# Reshaping an antibody against biotin carboxyl carrier protein

The target was biotin carboxyl carrier protein from Bacillaceae.

Target sequence: MLKPIHAIECAQNGTIEQVYIQKNSYVYEWERLFLVKTEDGKLIDVSIGASGHITEINVTAGDPINGKLPLALLQDDFVITGSD

Starting antibody Fv, numbered sequentially along each chain: VH: QVQLTESGPGLVAPSQSLSITCTVSGFSLTRANIHWVRQPPGKGLEWLVVILTNGNTAYNSALKSRLSISKDNSKSQVFLKMNSLQTDDTAMYYCARLGKYHYWGQGTTLTVSS VL: DIELTQSPATLSVTPGDSVSLSCRASQSIGDWLHWYQQKSHESPRLLIKYASTRLSGIPSRFSGSGSGTDFTLSINSVETEDFGMYFCQQAATKPLTFGGGTKLEIK

Folding the sequences together gives this model.
């Protein structure tokens, strides 16, 4: 069975302040992936509740974001077989 | 052989502090996040906190003023502390890995009673 | 925090019946919903990840569906080993939250 690919998104509008990952990086669930400066000036971390490898990164620091396209894609690595 | 084992005091008086240790084997704490989840008797599960591979933490906001978490990667141990215990903190306490693999400890019971 | 509401609180059934357990989220969580079984005196067991993905070794009579706010765990032809508690859990945002559970019991 194929493991899912997750879109990493930010629902808030703003600007990418920092990118902590690169293509083919392994990330653990809930690690920070991006820092976003929201339109009201707050800094928020973008994270996801899955682990795996980053297959695409679609933004760089300084880019505006508005929630229409994913910031990155993550290939999930959860173990379906032989583990509970 | 992956194992998570919780150990704690069992019985504690109200207003005291809890210290619970999760000892893991079969994987490294440098490559796994560890969550704490509790379950009051006859009730559902409540997530408490996660400590990440890099040591960063995230807490359940309802409890964060009373919780702290730390770990010692070389000893394969994660430490949960909770202050100002009340009787409604009575629960089974679990540590768990909930990412690439899903492993739960057997749990340790905490009873808060005068 | 995202609140998960499970219903019914208790389902009393005869082995062989088919049942559906509901989990409703207070805001959209996409498909970031997992289902656990917990038998008496045991730790939770993950059945379904991401709303509909059954883990290896979980019997095919278990299936999950839904997205957004409304999710369903279905058990086709309940077996005696299926009695116990069932919890949903969201993993869309911190803090992780669980539903209050549905008890599946023998009629």
């Amino acid at each position: 069975m194929l493991k899912p690919i997750h879109a990493i998104e930010c629902a808030q509008n703003g600007t990418i302040e920092q990118v902590y990952i690169q293509k083919n990086s392994y990330v653990y669930e809930w690690e920070r992936l991006f820092l976003v400066k929201t339109e009201d000036g707050k800094l928020i971390d973008v994270s996801i509740g899955a682990s795996g490898h980053i297959t695409e990164i679609n933004v760089t620091a300084g880019d505006p974001i508005n929630g229409k396209l994913p910031l990155a894609l993550l290939q999930d690595d959860f173990v379906i077989t032989g583990s509970d | 052989q992956v194992q998570l084992t919780e150990s704690g005091p069992g019985l504690v008086a109200p207003s005291q502090s809890l210290s619970i240790t999760c000892t893991v084997s079969g994987f490294s704490l440098t490559r796994a996040n560890i969550h704490w989840v509790r379950q009051p008797p006859g009730k559902g599960l409540e997530w408490l906190v996660v400590i990440l591979t890099n040591g960063n933490t995230a807490y359940n906001s309802a409890l964060k003023s009373r919780l702290s978490i730390s770990k010692d990667n070389s000893k394969s141990q994660v430490f949960l502390k909770m202050n100002s215990l009340q009787t409604d903190d009575t629960a089974m306490y679990y540590c768990a890995r909930l990412g690439k693999y899903h492993y739960w400890g057997q749990g340790t019971t905490l009873t808060v009673s005068s | 925090d995202i609140e998960l509401t499970q219903s019914p609180a208790t389902l009393s059934v005869t082995p062989g019946d088919s049942v559906s357990l509901s989990c409703r989220a207070s805001q959209s969580i996409g498909d970031w919903l997992h289902w656990y079984q917990q038998k008496s005196h045991e730790s939770p067991r993950l059945l379904i990840k991401y709303a509909s993905t059954r883990l290896s070794g979980i019997p095919s009579r278990f299936s999950g569906s839904g997205s957004g706010t409304d999710f369903t765990l279905s058990i086709n032809s309940v077996e005696t080993e299926d009695f116990g508690m069932y919890f949903c859990q969201q993993a869309a945002t911190k803090p992780l939250t669980f539903g209050g559970g549905t008890k599946l019991e023998i009629k």

All structures and outcomes here were computed, and none was confirmed by experiment.

## Across the antibody's loops

The first trial made the substitution light L96->W in CDR-L3. The starting design had no reliable placement on the target, so none of its residues had assignable contacts. With tryptophan, the predicted hold on the target loosened. The variant was also unplaced, and the start remained the template, the best design so far on which each trial was built.

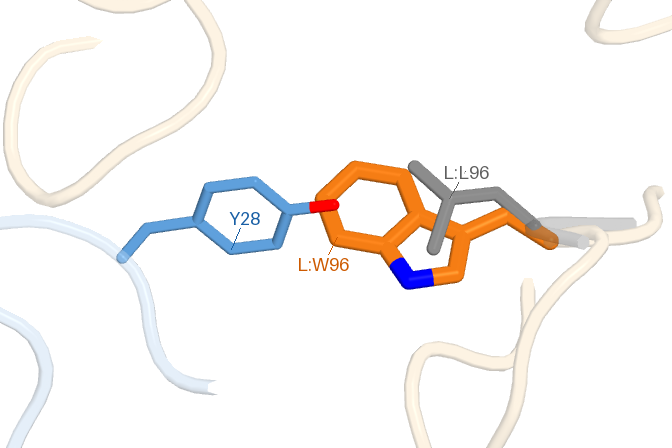
Light L96->W near target Y28, with the old binder overlaid on the new pose, the old side chain gray, the new one orange and the target's residues blue. Here and below, any dashes link polar atoms that lie close in one sampled model; some don't hold up in repeat predictions, and the text doesn't count them.

Trial 2 combined heavy Y101->P, light Y50->P and light T93->F, in CDR-H3, CDR-L2 and CDR-L3 respectively. Of the two designs, the template was the better predicted binder. Prolines can distort loops, but there was no dependable pose to support that explanation.

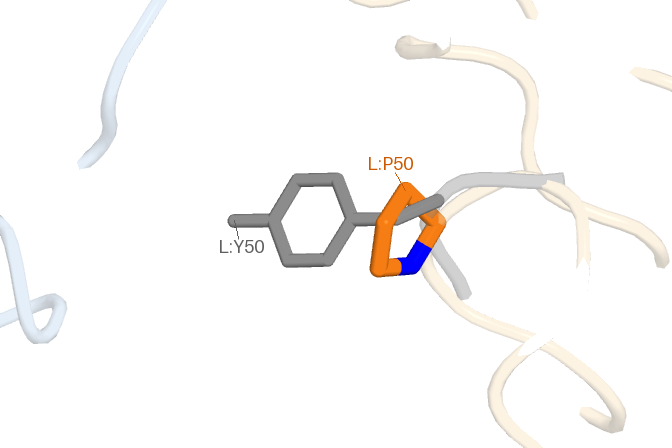
Light Y50->P, with the old binder overlaid on the new pose and no target residue close enough to draw.

Trial 3 paired heavy N33->D in CDR-H1 with light Y50->F, adding a negative charge and removing a hydroxyl. Modelled binding was worse than the template's, and the placement stayed uncertain.

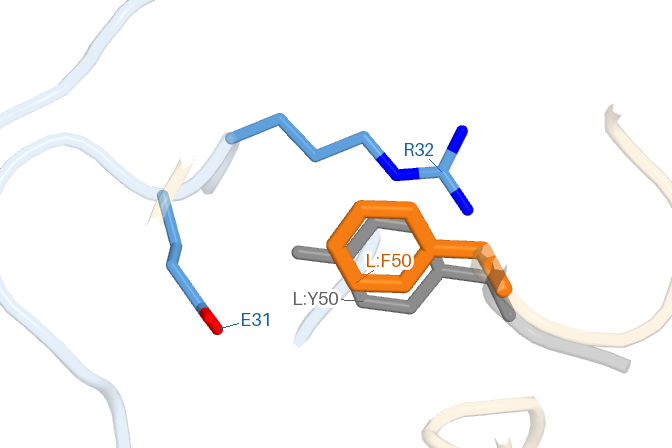
Light Y50->F near target E31 and R32, with the old binder overlaid on the new pose.

Trial 4 brought together heavy L52->K in CDR-H2, heavy K100->R in CDR-H3 and light S56->P in CDR-L2. The set was predicted to disfavor complex formation. No trustworthy contacts emerged to say why.

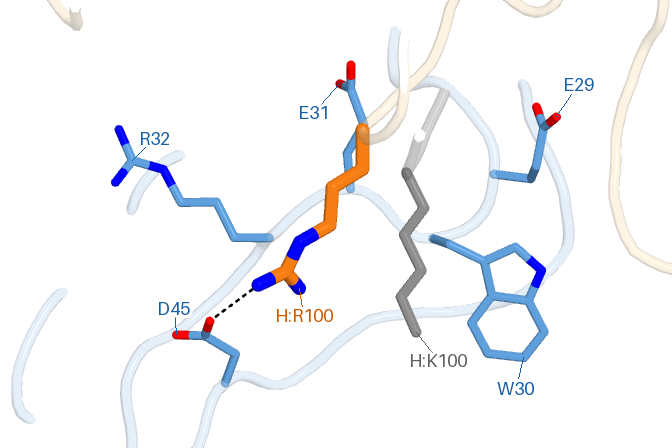
Heavy K100->R near target E29, W30, E31, R32 and D45, with the old binder overlaid on the new pose.

Trial 5 put a proline into CDR-H3 with heavy L98->P. Computationally, the variant bound less well than the template, again without a settled position.

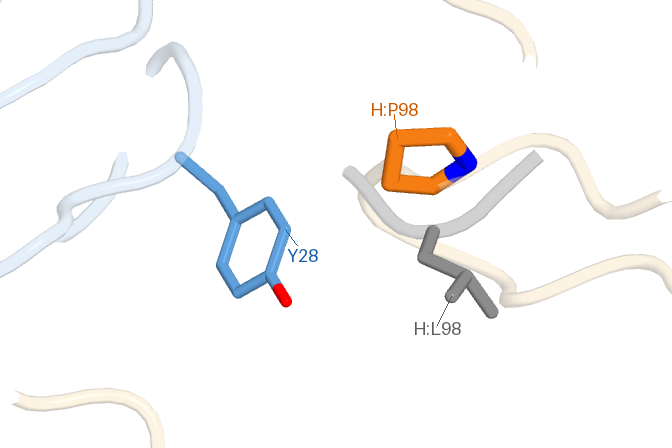
Heavy L98->P near target Y28, with the old binder overlaid on the new pose.

Trial 6, light R54->N, removed a positive charge from CDR-L2. The predicted grip on the target weakened, and the structure was too uncertain to interpret.

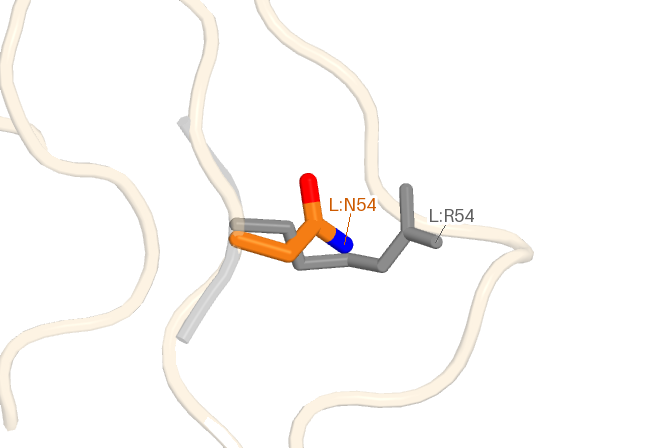
Light R54->N, with the old binder overlaid on the new pose and no target residue within drawing range.

## CDR-H2 and CDR-L3

Trial 7, heavy T53->I, exchanged a small polar side chain in CDR-H2 for a hydrophobic one. Between variant and template, the prediction preferred the template. The variant had no well-defined site either.

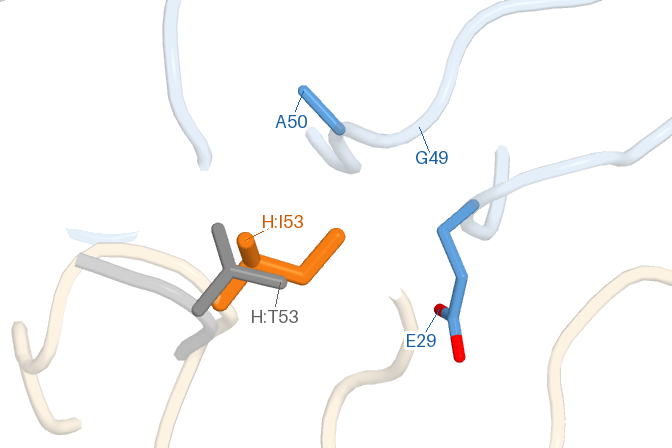
Heavy T53->I near target E29, G49 and A50, with the old binder overlaid on the new pose.

Trial 8, light K94->W, replaced a flexible, charged CDR-L3 residue with a large aromatic one. Predicted binding was better than the template's, and the variant took its place. The antibody now had a credible pose, with light W94 resting against target W30. A broad nonpolar surface probably suited the target's indole ring better than lysine did.

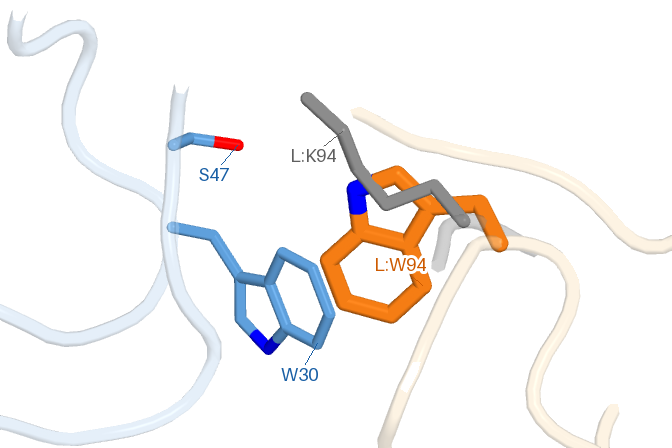
Light K94->W with target W30 and S47.

Trial 9 combined heavy L52->F and light W94->M, at two positions that both lay against target W30. The pair was predicted to favor complex formation and was carried forward. Light M94 kept the W30 contact, while heavy F52 reached both W30 and E31. Heavy N33 gained packing against target E29, and a backbone hydrogen bond from heavy K100 moved from target E29 to S51. The phenyl ring's wider coverage may have helped, though neither substitution was tested alone.

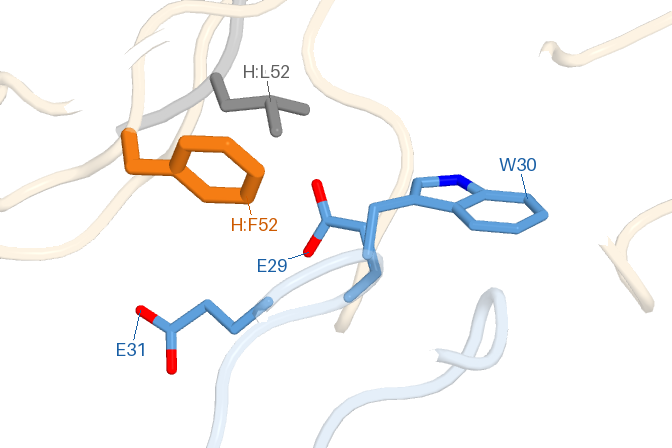
Heavy L52->F with target E29, W30 and E31.

Trial 10 made heavy F52->G, heavy L98->V and light A92->Y. Heavy F52 had covered target W30 and E31, heavy L98 had grazed E29, and light A92 had brushed W30, S47 and I48. Computationally, the variant bound far less well than the template. It also lost its reliable pose. Glycine may have left a gap, or tyrosine may have crowded a spot suited to alanine.

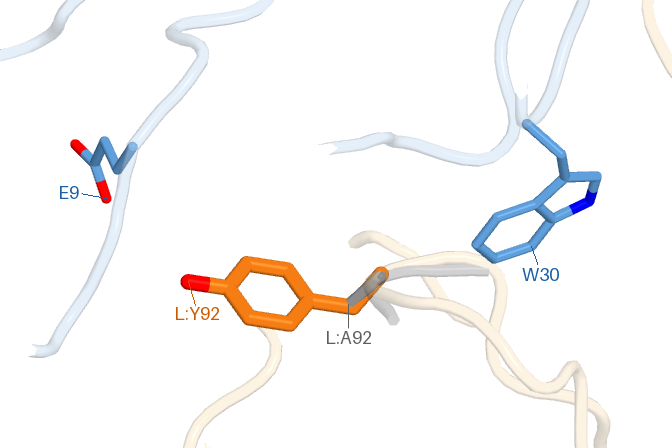
Light A92->Y with target E9 and W30, the variant overlaid on the earlier design's pose.

## Target E29 and the light chain's patch

Trial 11 tested heavy H35->V alone. This CDR-H1 histidine had formed a hydrogen bond with target E29. With valine, the predicted hold loosened sharply, and the antibody could no longer be placed with confidence. Valine's short side chain cannot donate a hydrogen bond, which suggested that the glutamate needed a polar partner here.

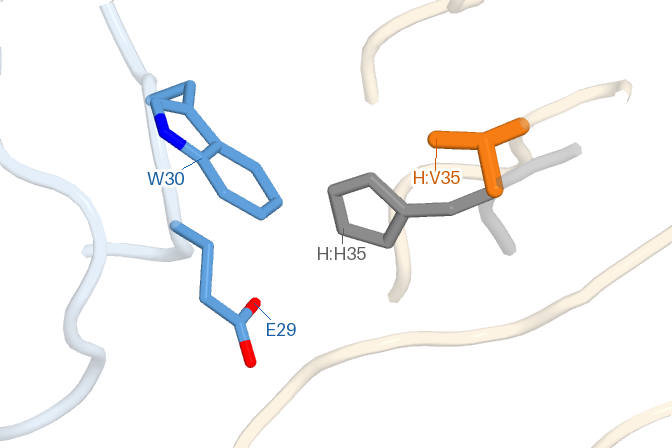
Heavy H35->V with target E29 and W30.

Trial 12 combined light W32->Y, light T53->I and light L96->M. Light W32, in CDR-L1, had lain across target H6, I48, G49 and A50, while light T53 met F78 and light L96 met W30. Of the two designs, the variant was by far the better predicted binder, and it became the template.

Light Y32 still packed against target H6 and I48 and added a hydrogen bond to H6. Light I53 reached target P4 as well as F78, light M96 stayed on W30, and light A91 settled against G49. A smaller ring may have allowed a closer fit while isoleucine extended the hydrophobic contact, but the gain belonged to the set.

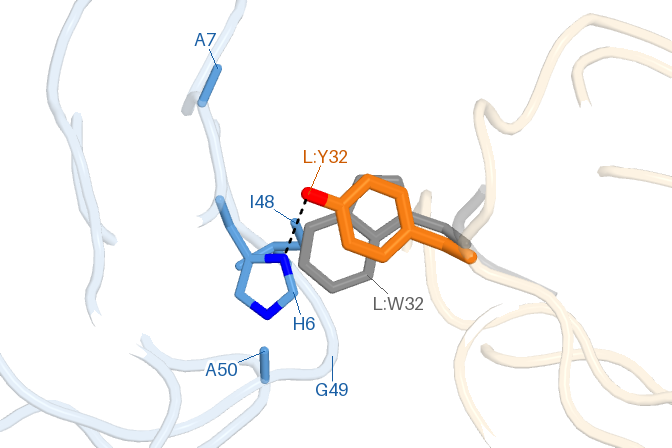
Light W32->Y with target H6, A7, I48, G49 and A50.

Trial 13 paired heavy H35->I with light T93->W. The histidine had bonded to target E29, and the threonine had only skimmed W30. Modelled binding was far worse than the template's. Heavy I35 found no stable contact, heavy N33 lost a hydrogen bond to target E29, and light W93 remained marginal. As with valine, depriving the glutamate of polar partners was the likely cost.

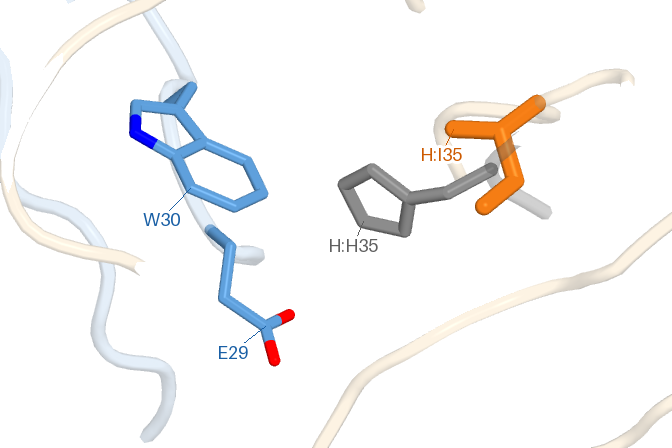
Heavy H35->I with target E29 and W30.

Trial 14 made heavy N33->Q, light I53->V and light L55->A. Heavy N33 had packed against target E29 and hydrogen-bonded to its backbone and side chain. Light I53 had covered target P4 and F78, and light L55 had grazed I80 and T81. The set was predicted to strongly disfavor complex formation.

Heavy Q33 kept the backbone bond, but both it and heavy H35 lost their bonds to the E29 side chain. Light V53 only brushed target I80, light A91 left G49, and heavy K100 traded its backbone bond to S51 for one to E29. New bonds from heavy T53 to target E31 did not make up the difference. Both the disturbed polar network and the lost packing could have mattered.

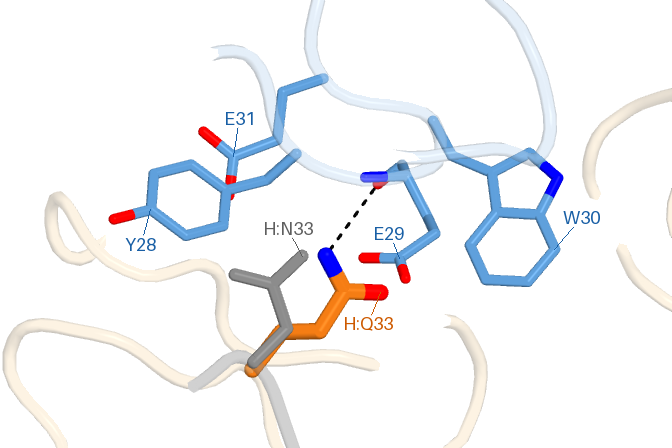
Heavy N33->Q with target Y28, E29, W30 and E31.

Trial 15 combined heavy R31->L, heavy N33->Q and heavy F52->Y. The arginine had lightly touched target Y28, the asparagine had held E29, and the phenylalanine had covered W30 and E31. Computationally, the variant compared very unfavorably with the template. Heavy L31 stayed peripheral, and heavy Y52 kept target E31 but lost W30. Heavy Q33 leaned on target Y28 and bonded only to the backbone of E29, while heavy H35 again lost its bond. That repeat suggested glutamine's extra methylene fitted this network poorly, although it was never tested alone.

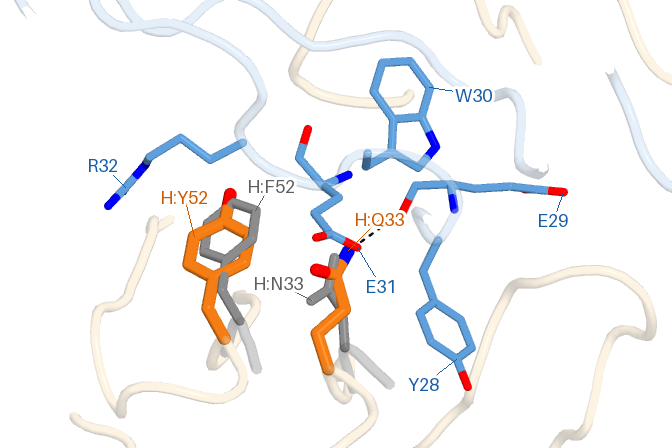
Heavy F52->Y and heavy N33->Q with target Y28 through R32, the old binder overlaid on the new pose.

## CDR-H3 and the surface around target H6

Trial 16 made heavy R31->L, heavy K100->R and light Y50->F. Heavy R31 had grazed target Y28, and heavy K100 had packed against D77 and V79, its backbone bonding to S51 and V79. Light Y50 had contacted target P4, H6, D76 and F78, with hydrogen bonds to H6 and D76. With these substitutions, the predicted hold loosened relative to the template.

Heavy L31 remained marginal, and heavy R100 kept the lysine's contacts while adding a salt bridge to target D77. Light F50 preserved the ring's packing but lost the hydrogen bonds, making the missing hydroxyl the most plausible cost.

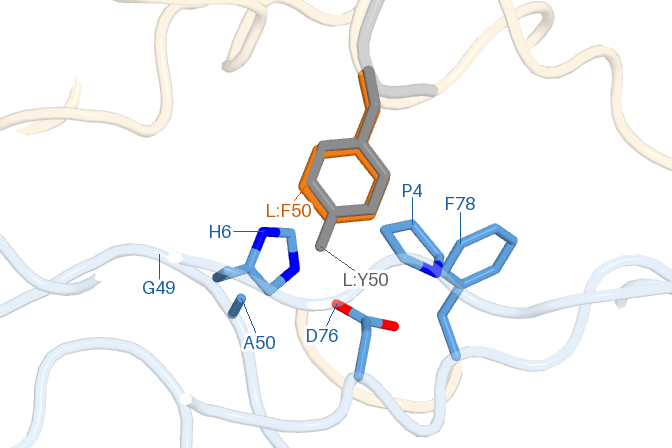
Light Y50->F with target P4, H6, G49, A50, D76 and F78.

Trial 17 restored two starting residues with light Y32->W and light M94->K. The tyrosine had packed against target H6 and I48 and bonded to H6, and the methionine had rested on W30. Of the two designs, the template was predicted to bind better. Light W32 added contact with target A50 but lost the hydrogen bond, and light K94 still touched W30. Heavy N33 and H35 gained packing against target Y28 and E29, respectively. The extra contacts did not explain the result, though bulk at light 32 or charge at light 94 might.

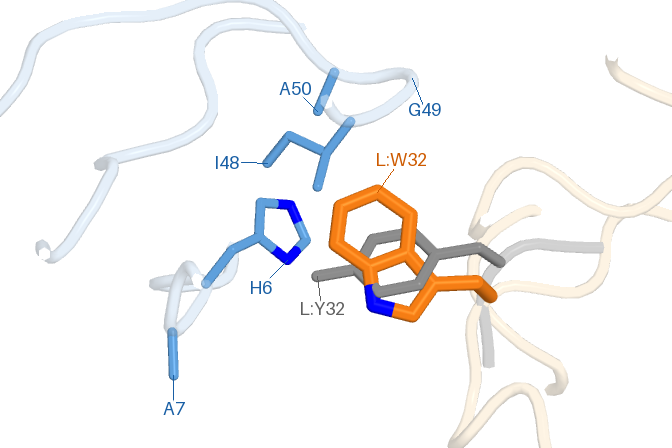
Light Y32->W with target H6, A7, I48, G49 and A50.

Trial 18 combined heavy G99->V, light Y32->M and light R54->K. The CDR-H3 glycine had made only glancing contact with target E29, S51 and F78, the tyrosine had engaged H6 and I48, and the arginine had skimmed I80. Predicted binding was better than the template's, and all three substitutions were kept.

Heavy V99 packed against target E29, G49 and A50, perhaps filling space that glycine had left empty. Light M32 retained target H6 and I48 without a hydrogen bond, so that bond appeared dispensable here, and light K54 stayed peripheral. Heavy K100 gained a salt bridge to target D77 and lost its backbone bond to S51.

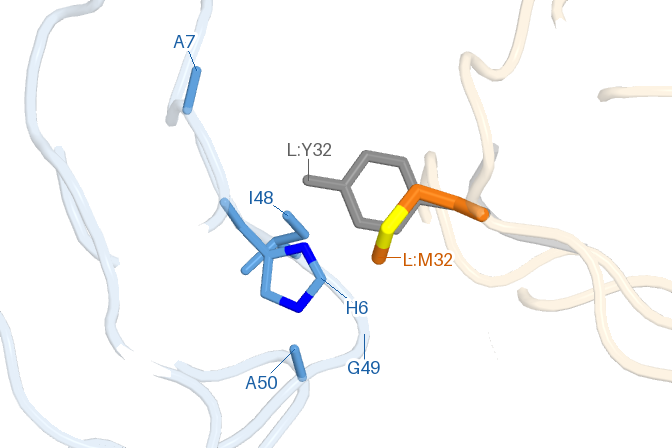
Light Y32->M with target H6, A7, I48, G49 and A50.

## The whole interface

The trial 18 variant was the best overall, with a confidently modelled interface and far better predicted binding than the start. It carried heavy L52->F and G99->V, plus light W32->M, T53->I, R54->K, K94->M and L96->M.

Final sequence: VH: QVQLTESGPGLVAPSQSLSITCTVSGFSLTRANIHWVRQPPGKGLEWLVVIFTNGNTAYNSALKSRLSISKDNSKSQVFLKMNSLQTDDTAMYYCARLVKYHYWGQGTTLTVSS VL: DIELTQSPATLSVTPGDSVSLSCRASQSIGDMLHWYQQKSHESPRLLIKYASIKLSGIPSRFSGSGSGTDFTLSINSVETEDFGMYFCQQAATMPMTFGGGTKLEIK

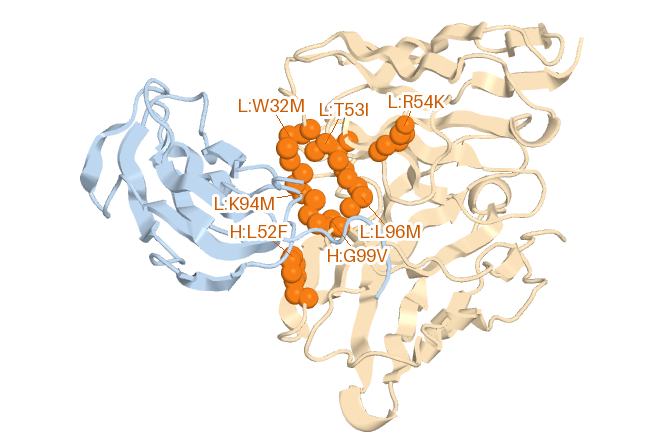
The final complex, with the target pale blue, the binder pale orange and side chains that differ from the start as orange spheres.

The predictions favored polar partners for target E29 beside hydrophobic cover for target W30. That meant asparagine at heavy 33 and histidine at heavy 35, with phenylalanine at heavy 52 and methionines at light 94 and 96. Around target P4, H6, I48 and F78, they favored methionine or tyrosine at light 32, isoleucine at light 53, and tyrosine at light 50, whose hydroxyl served target H6 and D76.

In CDR-H3, the preferred design had a compact hydrophobic residue at heavy 99 and a positive charge at heavy 100, facing target D77. Heavy Y101, H102 and Y103, along with light S56, held the target's C-terminal stretch through packing and hydrogen bonds, several involving backbone atoms.

Most of these preferences were inferred from grouped substitutions. The predictions leaned against glutamine at heavy 33, glycine or tyrosine at heavy 52, phenylalanine at light 50, tryptophan at light 32 and lysine at light 94. Their clearest warning was against valine or isoleucine at heavy 35, where a hydrogen bond to target E29 appeared central to the fit.